# Minibinder substitutions against a Sel1 repeat family protein

The target was a Sel1 repeat family protein from Gammaproteobacteria.

Target sequence: MMVSAEDAPLPTQGIAERAQDYRAQPMEELVVQGERLDPLAMDFLEMERIYAQKAAASRNFKIGKYKEAFPELLQLAKLGFKDAQARVAYIYLFGKGDQQKSNLKALGWLGVASQGRTRPQYRNIFKQMLNEVPAAQADLARFVVDDYRAKFNSDKLGIECWHSNINHIRQFTCRFSDEMFKYYNHMTMSGTPFSGTP

Starting binder sequence: MSKKQEKELEILFKAALFGGDYGYASVFSKMSEEYKKRFLNEILENIKEAKEEGDKEEAEDNIDEFEMLIGSASDDIKKELLKKFKKII

The predicted pose of the binder on its target:
Amino acid sequence: MMVSAEDAPLPTQGIAERAQDYRAQPMEELVVQGERLDPLAMDFLEMERIYAQKAAASRNFKIGKYKEAFPELLQLAKLGFKDAQARVAYIYLFGKGDQQKSNLKALGWLGVASQGRTRPQYRNIFKQMLNEVPAAQADLARFVVDDYRAKFNSDKLGIECWHSNINHIRQFTCRFSDEMFKYYNHMTMSGTPFSGTP
Amino acid sequence: MSKKQEKELEILFKAALFGGDYGYASVFSKMSEEYKKRFLNEILENIKEAKEEGDKEEAEDNIDEFEMLIGSASDDIKKELLKKFKKII
Repeated sequence: MMVSAEDAPLPTQGIAERAQDYRAQPMEELVVQGERLDPLAMDFLEMERIYAQKAAASRNFKIGKYKEAFPELLQLAKLGFKDAQARVAYIYLFGKGDQQKSNLKALGWLGVASQGRTRPQYRNIFKQMLNEVPAAQADLARFVVDDYRAKFNSDKLGIECWHSNINHIRQFTCRFSDEMFKYYNHMTMSGTPFSGTP
Repeated sequence: MSKKQEKELEILFKAALFGGDYGYASVFSKMSEEYKKRFLNEILENIKEAKEEGDKEEAEDNIDEFEMLIGSASDDIKKELLKKFKKII
């Protein structure tokens, strides 16, 4: 009632389905598990491999190969890449690529993708999703979003994101920060870091 | 959210994930007027919040999105929301 009354004319079918989605999983399955790459441990060659992986996963996602894209997108999402986080959220929200539909995982991933410098579309869609959370599950939803944000915030993980406007076309880019690049370049080069201050 | 509105969300979210402002705006133009009004009001709230926090880049990004999308709304929605928009900026 409270969620549906604020945003929709009162057909209630979608709300009942969403409430069921929020009740389907134990807490342990909602928390992201498994190996997380530590960006501070990466060398330059690993960063280049990650960029190639990002391009390949984006291509697979755009042509609808969600099953193939998902493992790569999840790894990138754990590294703090916001477009990957939003794409993982889409996969969970609609049960794509053999993933079980999960509104709470979708909310977590889009919630972190919506932090800080991001695409306004992600923030606006996140707020729309948040407004649809049943009151009985609001605390759980907040916990999931807060947990994902604590773990996968781009700034904490050394990912820098920005907008640029070229020929009236807005672009949004995320890359390893200059500090990350300079640090690893210094550690892997023969004693002298590349010039170019942050 | 109704099944219709959930489908509208799926279509719009997919468009946002592919990039390209023209495709996103074209998809938005085909949404129901009720969905458009709700979504545009959320953008207006984001502008207001960004200005209160002093985040000029966030405010400009949301202003650009509002201006991109408002044109496809009905005359009644435009009149109401443009009045709100002018008070905020």

All structures, and every gain, loss or lack of change described here, were computed rather than measured.

Trial 1. The binder substitutions M1Y/Y35F/R38K came out far behind the starting design, which was the initial baseline, in the prediction. Binder Met1 had rested against target Gln128 and Glu132, with a backbone hydrogen bond to the latter. From binder helix 3, Tyr35 had hydrogen-bonded to target Gln128 and Arg38 had formed a salt bridge with target Glu132. The variant could not be placed reliably on the target, so its contacts were unknown. Phenylalanine lacks tyrosine's hydrogen-bonding hydroxyl, but the loss could not be traced to any one substitution.

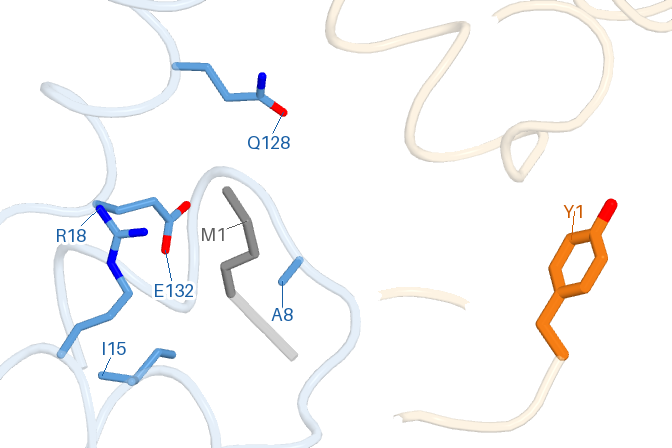
M1Y is overlaid on the earlier design's pose near target Gln128 and Glu132, with the old side chain gray, the new one orange and target residues blue. The close-ups each come from a single predicted structure, whose polar contacts are dashed; only those that persist from model to model count as bonds in the text.

Trial 2. With S2E/L17R/F18R, predicted binding was far weaker than for the baseline. Leu17, in binder helix 1, had been nestled among target Phe61, Ala86, Arg87, Tyr90 and Tyr122, while binder Phe18 lay against target Lys62. Ser2, in the binder's N-terminal loop, had no lasting contact. No dependable pose emerged for the variant. A plausible reading was that a long, positive arginine suited neither the largely aromatic pocket nor the nearby target Arg87 and Lys62, though neither arginine was tested alone.

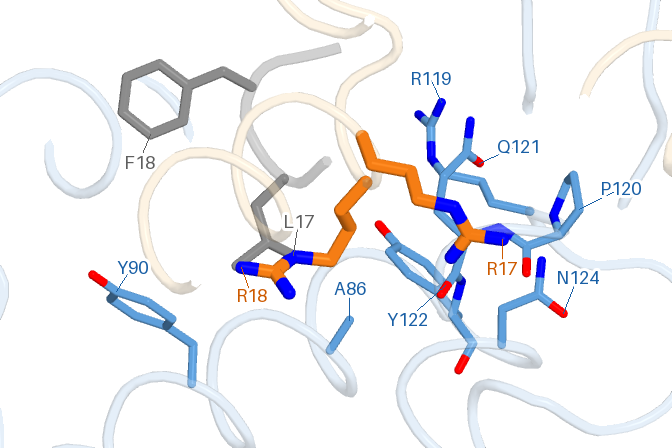
L17R and F18R are overlaid on the earlier design's pose, with target residues including Ala86, Tyr90 and Tyr122.

Trial 3. S2E/M68K left predicted binding about the same, and the baseline was kept. Binder Glu2 only grazed target Arg18. In binder helix 4, Met68 had brushed target Gln121, and the lysine replacing it found no steady partner. A salt bridge appeared between binder Glu6 and target Lys101 without a net benefit. Both substituted positions lay at the fringe of the interface, which probably explained their tolerance of charge.

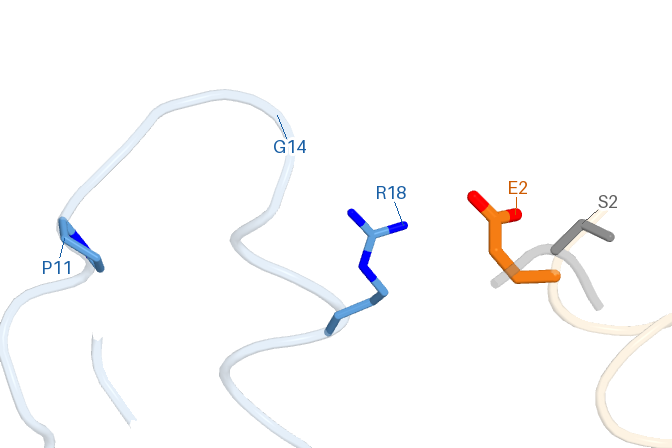
S2E is shown with target Pro11, Gly14 and Arg18.

Trial 4. K14Y/D21Q/R38H fell behind the baseline in the prediction. In binder helix 1, Tyr14 kept the lysine's contact with target Tyr90 and added a hydrogen bond to the backbone of target Lys62. Position 21, in binder helix 2, exchanged a glancing contact with target Arg170 for one with target Gln121. Binder His38, shorter than arginine and usually neutral, lost the salt bridge to target Glu132. Binder Glu42 and Glu65 also came away from target Lys127 and Pro120, respectively. Together these losses may have outweighed the new hydrogen bond.

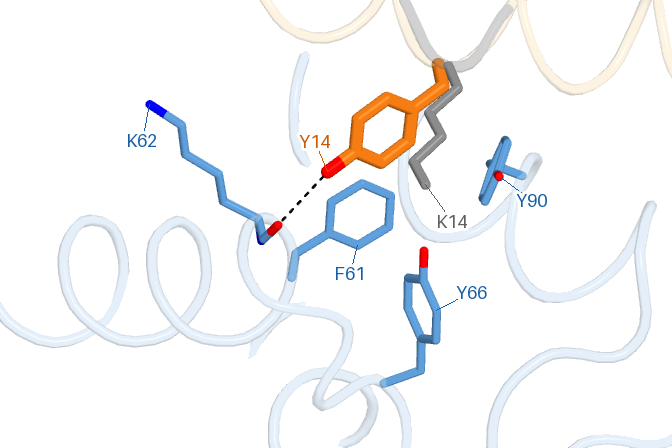
K14Y is shown with target Phe61, Lys62, Tyr66 and Tyr90.

Trial 5. E10P/L17M gave weaker predicted binding. Binder Glu10 had lain against target Tyr90 and Phe94 and paired with target Lys96. Proline touched target Ile15 and Phe94 but could not form the salt bridge and, lacking a backbone amide hydrogen, may have disturbed binder helix 1. Binder Met17 filled the same pocket as leucine, although the backbone hydrogen bond to target Arg87 disappeared. Binder Met1 and Arg38 also lost their hold on target Glu132. Either substitution could have contributed.

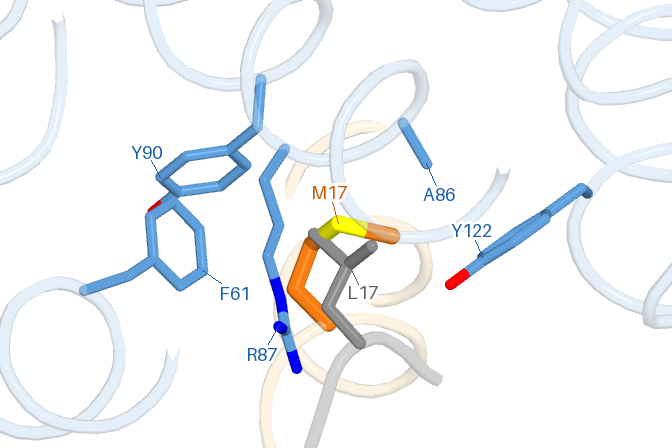
L17M is shown among target Phe61, Ala86, Arg87, Tyr90 and Tyr122.

Trial 6. E57W/N62W, both in binder helix 4, came out behind in the prediction. Binder Trp57 still leaned on target Arg117 but gave up the glutamate's salt bridge to it. Binder Trp62 pressed against target Arg123 and Asn124, where asparagine had only skimmed target Pro120 and Asn124. Meanwhile binder Asn46 lost its hydrogen bond to target Asn124, and binder Glu42 its contact with target Lys127. Aromatic bulk seemed a poor trade for polar pairing on this arginine-rich surface.

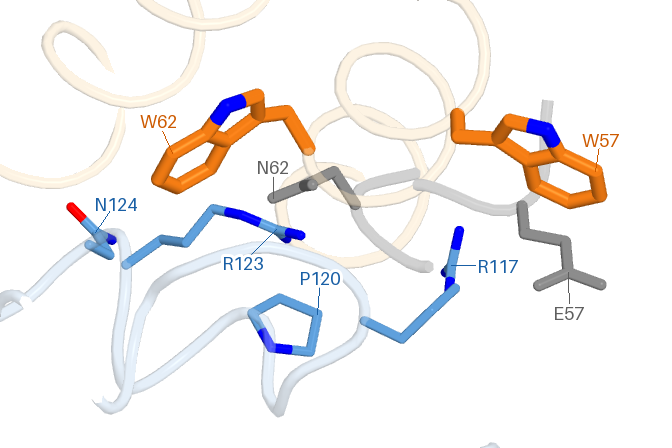
N62W and E57W are shown with target Arg117, Pro120, Arg123 and Asn124.

Trial 7. After Q5E/F18L/E57I, predicted binding was much weaker. The binder adopted a different pose, in which its Leu18 sat against target Ala86, Tyr90, Tyr122 and Ile125, whereas its Phe18 had touched target Lys62. This put position 18 in much of the pocket that binder Leu17 had occupied. Binder Ile57 stayed beside target Arg117 without a salt bridge, and binder position 5 had no stable contact before or after. Which substitution prompted the rearrangement was unclear.

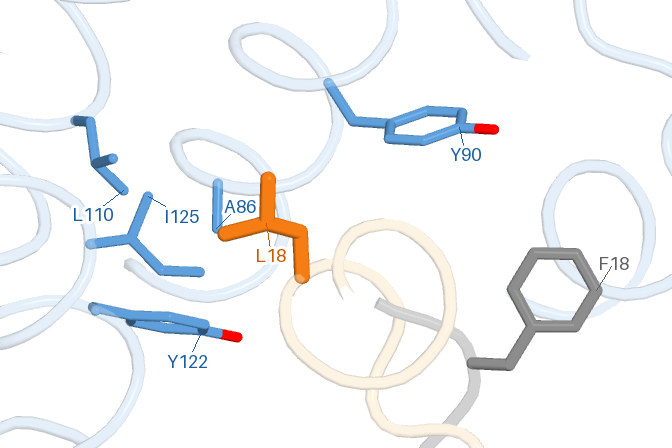
F18L is shown with the old binder overlaid on the new pose, near target Ala86, Tyr90, Tyr122 and Ile125.

Trial 8. D61E finished level with the baseline in the prediction and was not retained. Asp61, in binder helix 4, had formed salt bridges with target Arg117 and Arg170 and a hydrogen bond with target His163. The longer glutamate kept only the Arg170 bridge among those bonds, while touching target Pro120 and His163. Binder Glu42 again left target Lys127. Either acid apparently served at position 61.

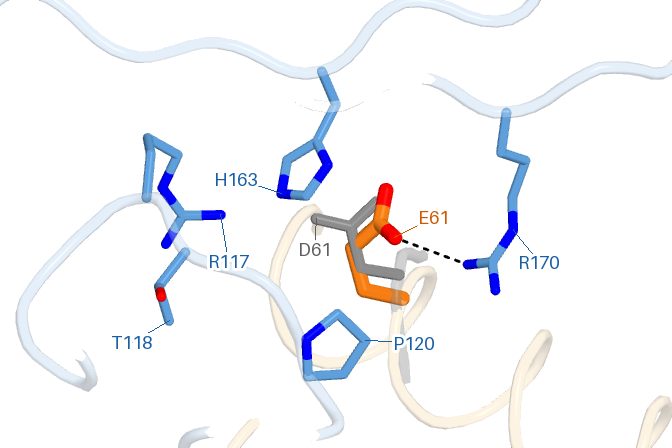
D61E is shown with target Arg117, Pro120, His163 and Arg170.

Trial 9. L9F made predicted binding stronger and became the new baseline. Leu9, in binder helix 1, had reached only target Ile125. Phenylalanine kept that contact and extended to target Ile15, Gln128 and Met129, probably covering this mostly nonpolar patch more fully. As the only substitution, it could be credited with the gain. The contact between binder Glu42 and target Lys127 was lost here too, suggesting that it mattered little.

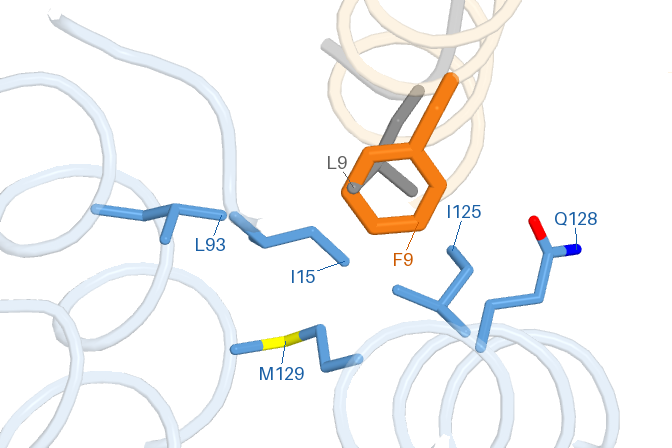
L9F is shown with target Ile15, Leu93, Ile125, Gln128 and Met129.

Trial 10. For F9L/F18K/Y35F, predicted binding was essentially unchanged, so the Phe9 baseline stayed. Binder Leu9 again reached only target Ile125, binder Lys18 scarcely met target Lys62, and binder Phe35 lost the hydrogen bond to target Gln128. Binder Glu10 gained a hydrogen bond to target Tyr90. The contacts did not clearly explain why undoing L9F cost nothing here, and the advantage of phenylalanine may have depended on the surrounding sequence.

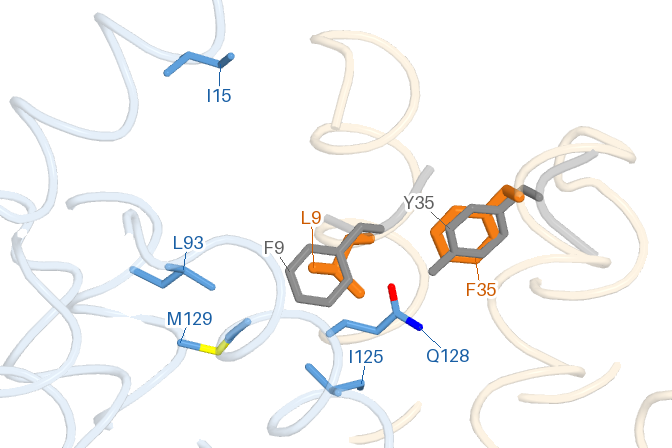
F9L and Y35F are shown with target Ile15, Ile125, Gln128 and Met129.

Trial 11. E10W/D21Y/F39Q ended far behind the baseline in the prediction. Binder Trp10 spread beyond target Phe94 onto target Pro11, Ile15 and Leu93. Binder Tyr21 replaced the aspartate's salt bridge to target Arg170 with a hydrogen bond, and Gln39 in binder helix 3 hardly reached target Asn124 and Gln128, against which phenylalanine had rested. The pose shifted, and binder Arg38 lost its salt bridge to target Glu132. New contacts along binder helix 1 may have come at the expense of those on helices 3 and 4.

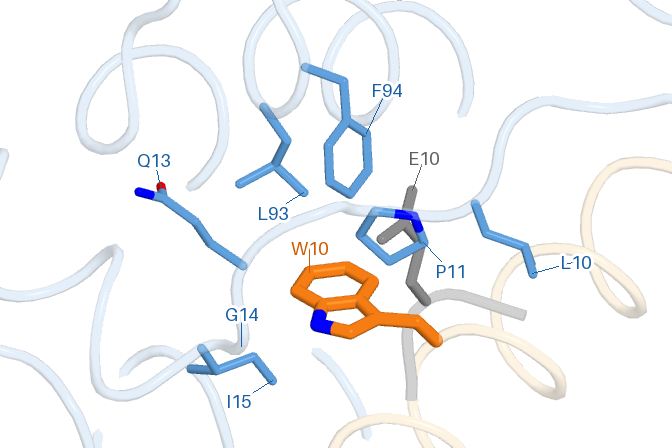
E10W is shown with target residues including Pro11, Ile15, Leu93 and Phe94.

Trial 12. F13L alone made predicted binding far weaker. Phe13, in binder helix 1, had fitted among target Tyr90, Leu93, Leu110 and Ile125. The smaller leucine no longer reached either of the target leucines, and gains elsewhere, including a hydrogen bond from binder Glu10 to target Tyr90, did not compensate. Being hydrophobic was evidently insufficient, and the pocket appeared to need the ring's size and shape.

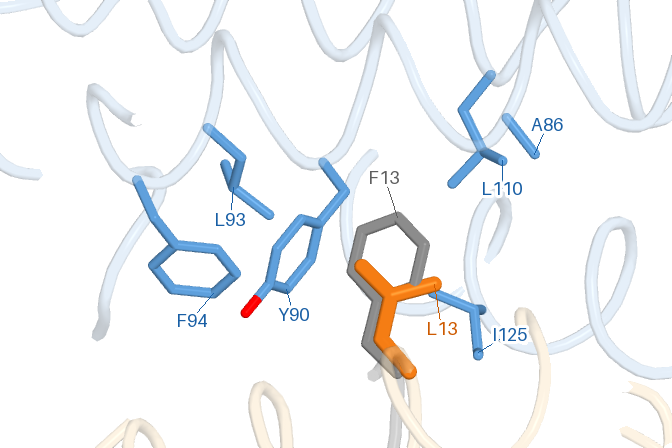
F13L is shown with target Tyr90, Leu93, Leu110 and Ile125.

Trial 13. F9W/Y24E/E65R trailed the baseline in the prediction. Binder Trp9 kept target Ile125 and Gln128 but exchanged target Ile15 and Met129 for Asn124. Glu24, in binder helix 2, added a hydrogen bond to target Gln121, and Arg65, in binder helix 4, preserved the glutamate's contacts. The pose moved, and binder Met1 and Arg38 lost contacts with target Glu132. Tryptophan may have been too bulky, or the added positive charge unwelcome near the target's arginines, but the trial did not separate these effects.

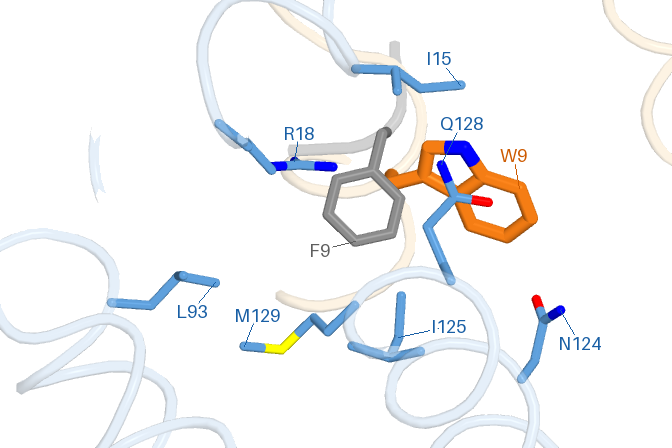
F9W is shown with target Ile15, Asn124, Ile125, Gln128 and Met129.

Trial 14. R38M/F39M/N46D, all in binder helix 3, came out ahead in the prediction and joined L9F in the baseline. Binder Asp46 formed a salt bridge with target Lys127 in place of asparagine's hydrogen bonds to target Asn124 and Lys127. Binder Met38 gave up the salt bridge to target Glu132, and binder Met39 kept target Gln128 but left Asn124. Elsewhere, binder Phe9 reached target Leu93 and binder Glu6 paired with target Arg18. The new charge pairs may have helped, though no substitution was isolated. The Arg38 bridge, lost in several earlier setbacks, was dispensable in this setting.

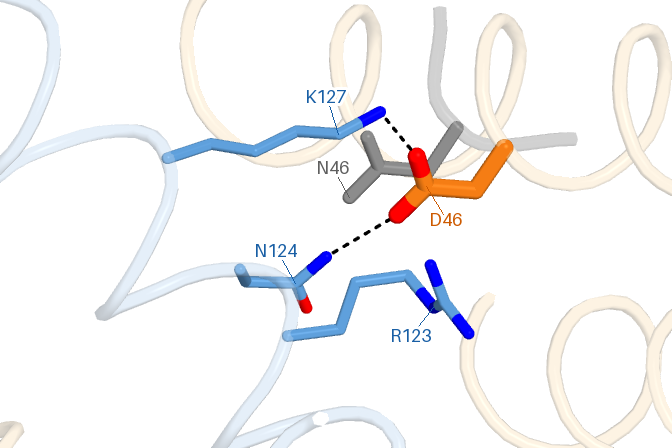
N46D is shown with target Arg123, Asn124 and Lys127.

Trial 15. With E42N/D46L, predicted binding was stronger than for the baseline, and both substitutions were kept. Glu42, in binder helix 3, had made only marginal contacts, whereas asparagine hydrogen-bonded to target Asn124 and Gln128 and lay against target Lys127. Binder Leu46 surrendered the salt bridge but rested along target Arg123, Asn124 and Lys127, plausibly using the nonpolar stems of the long side chains. Binder Glu10 also regained its salt bridge with target Lys96. The credit belonged to the pair, but position 46 did not appear to require a negative charge.

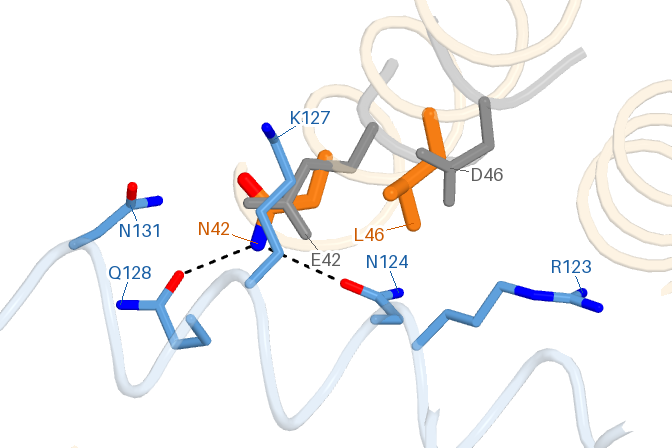
D46L and E42N are shown with target Arg123, Asn124, Lys127 and Gln128.

The best design carried L9F/R38M/F39M/E42N/N46L. It came out far ahead of the starting design in the prediction, and its interface was modelled with confidence.

Final binder sequence: MSKKQEKEFEILFKAALFGGDYGYASVFSKMSEEYKKMMLNNILELIKEAKEEGDKEEAEDNIDEFEMLIGSASDDIKKELLKKFKKII

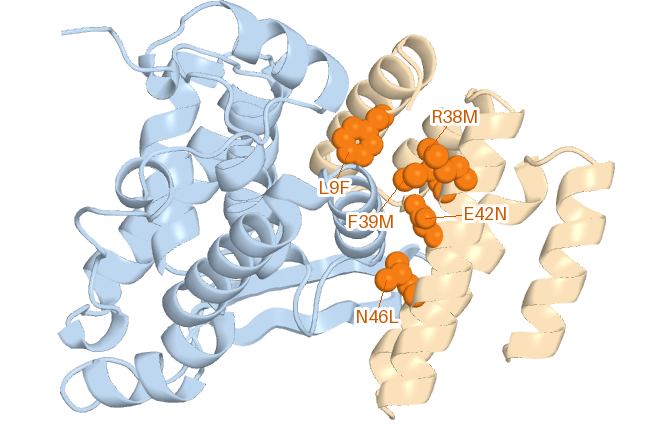
The final complex is shown with the target pale blue, the binder pale orange and the side chains that differ from the start as orange spheres.

The predictions favored a hydrophobic face on binder helix 1, set against the target surface around Tyr90, Leu93 and Ile125. The clearest requirement was binder Phe13, where leucine was a poor replacement. Phenylalanine also beat leucine at binder position 9 when tested alone, and binder Leu17 filled the pocket beside target Phe61 and Tyr122. At the edge of this face, binder Glu10 paired with target Lys96.

On binder helix 3, the favored combination was methionine at 38 and 39, a neutral amide at 42 to bond with target Asn124 and Gln128, and leucine at 46, although these were only tested in groups. Acidic side chains at binder positions 21, 57, 58, 61 and 65 complemented target Arg117, Arg123 and Arg170, with either acid tolerated at 61.

Besides the smaller side chain at 13, the predictions disfavored binders with arginines at 17 and 18, proline or tryptophan at 10, tryptophan at 9, or a hydrophobic residue in place of Glu57. Each of those came with other substitutions, so they were grounds for caution rather than firm rules.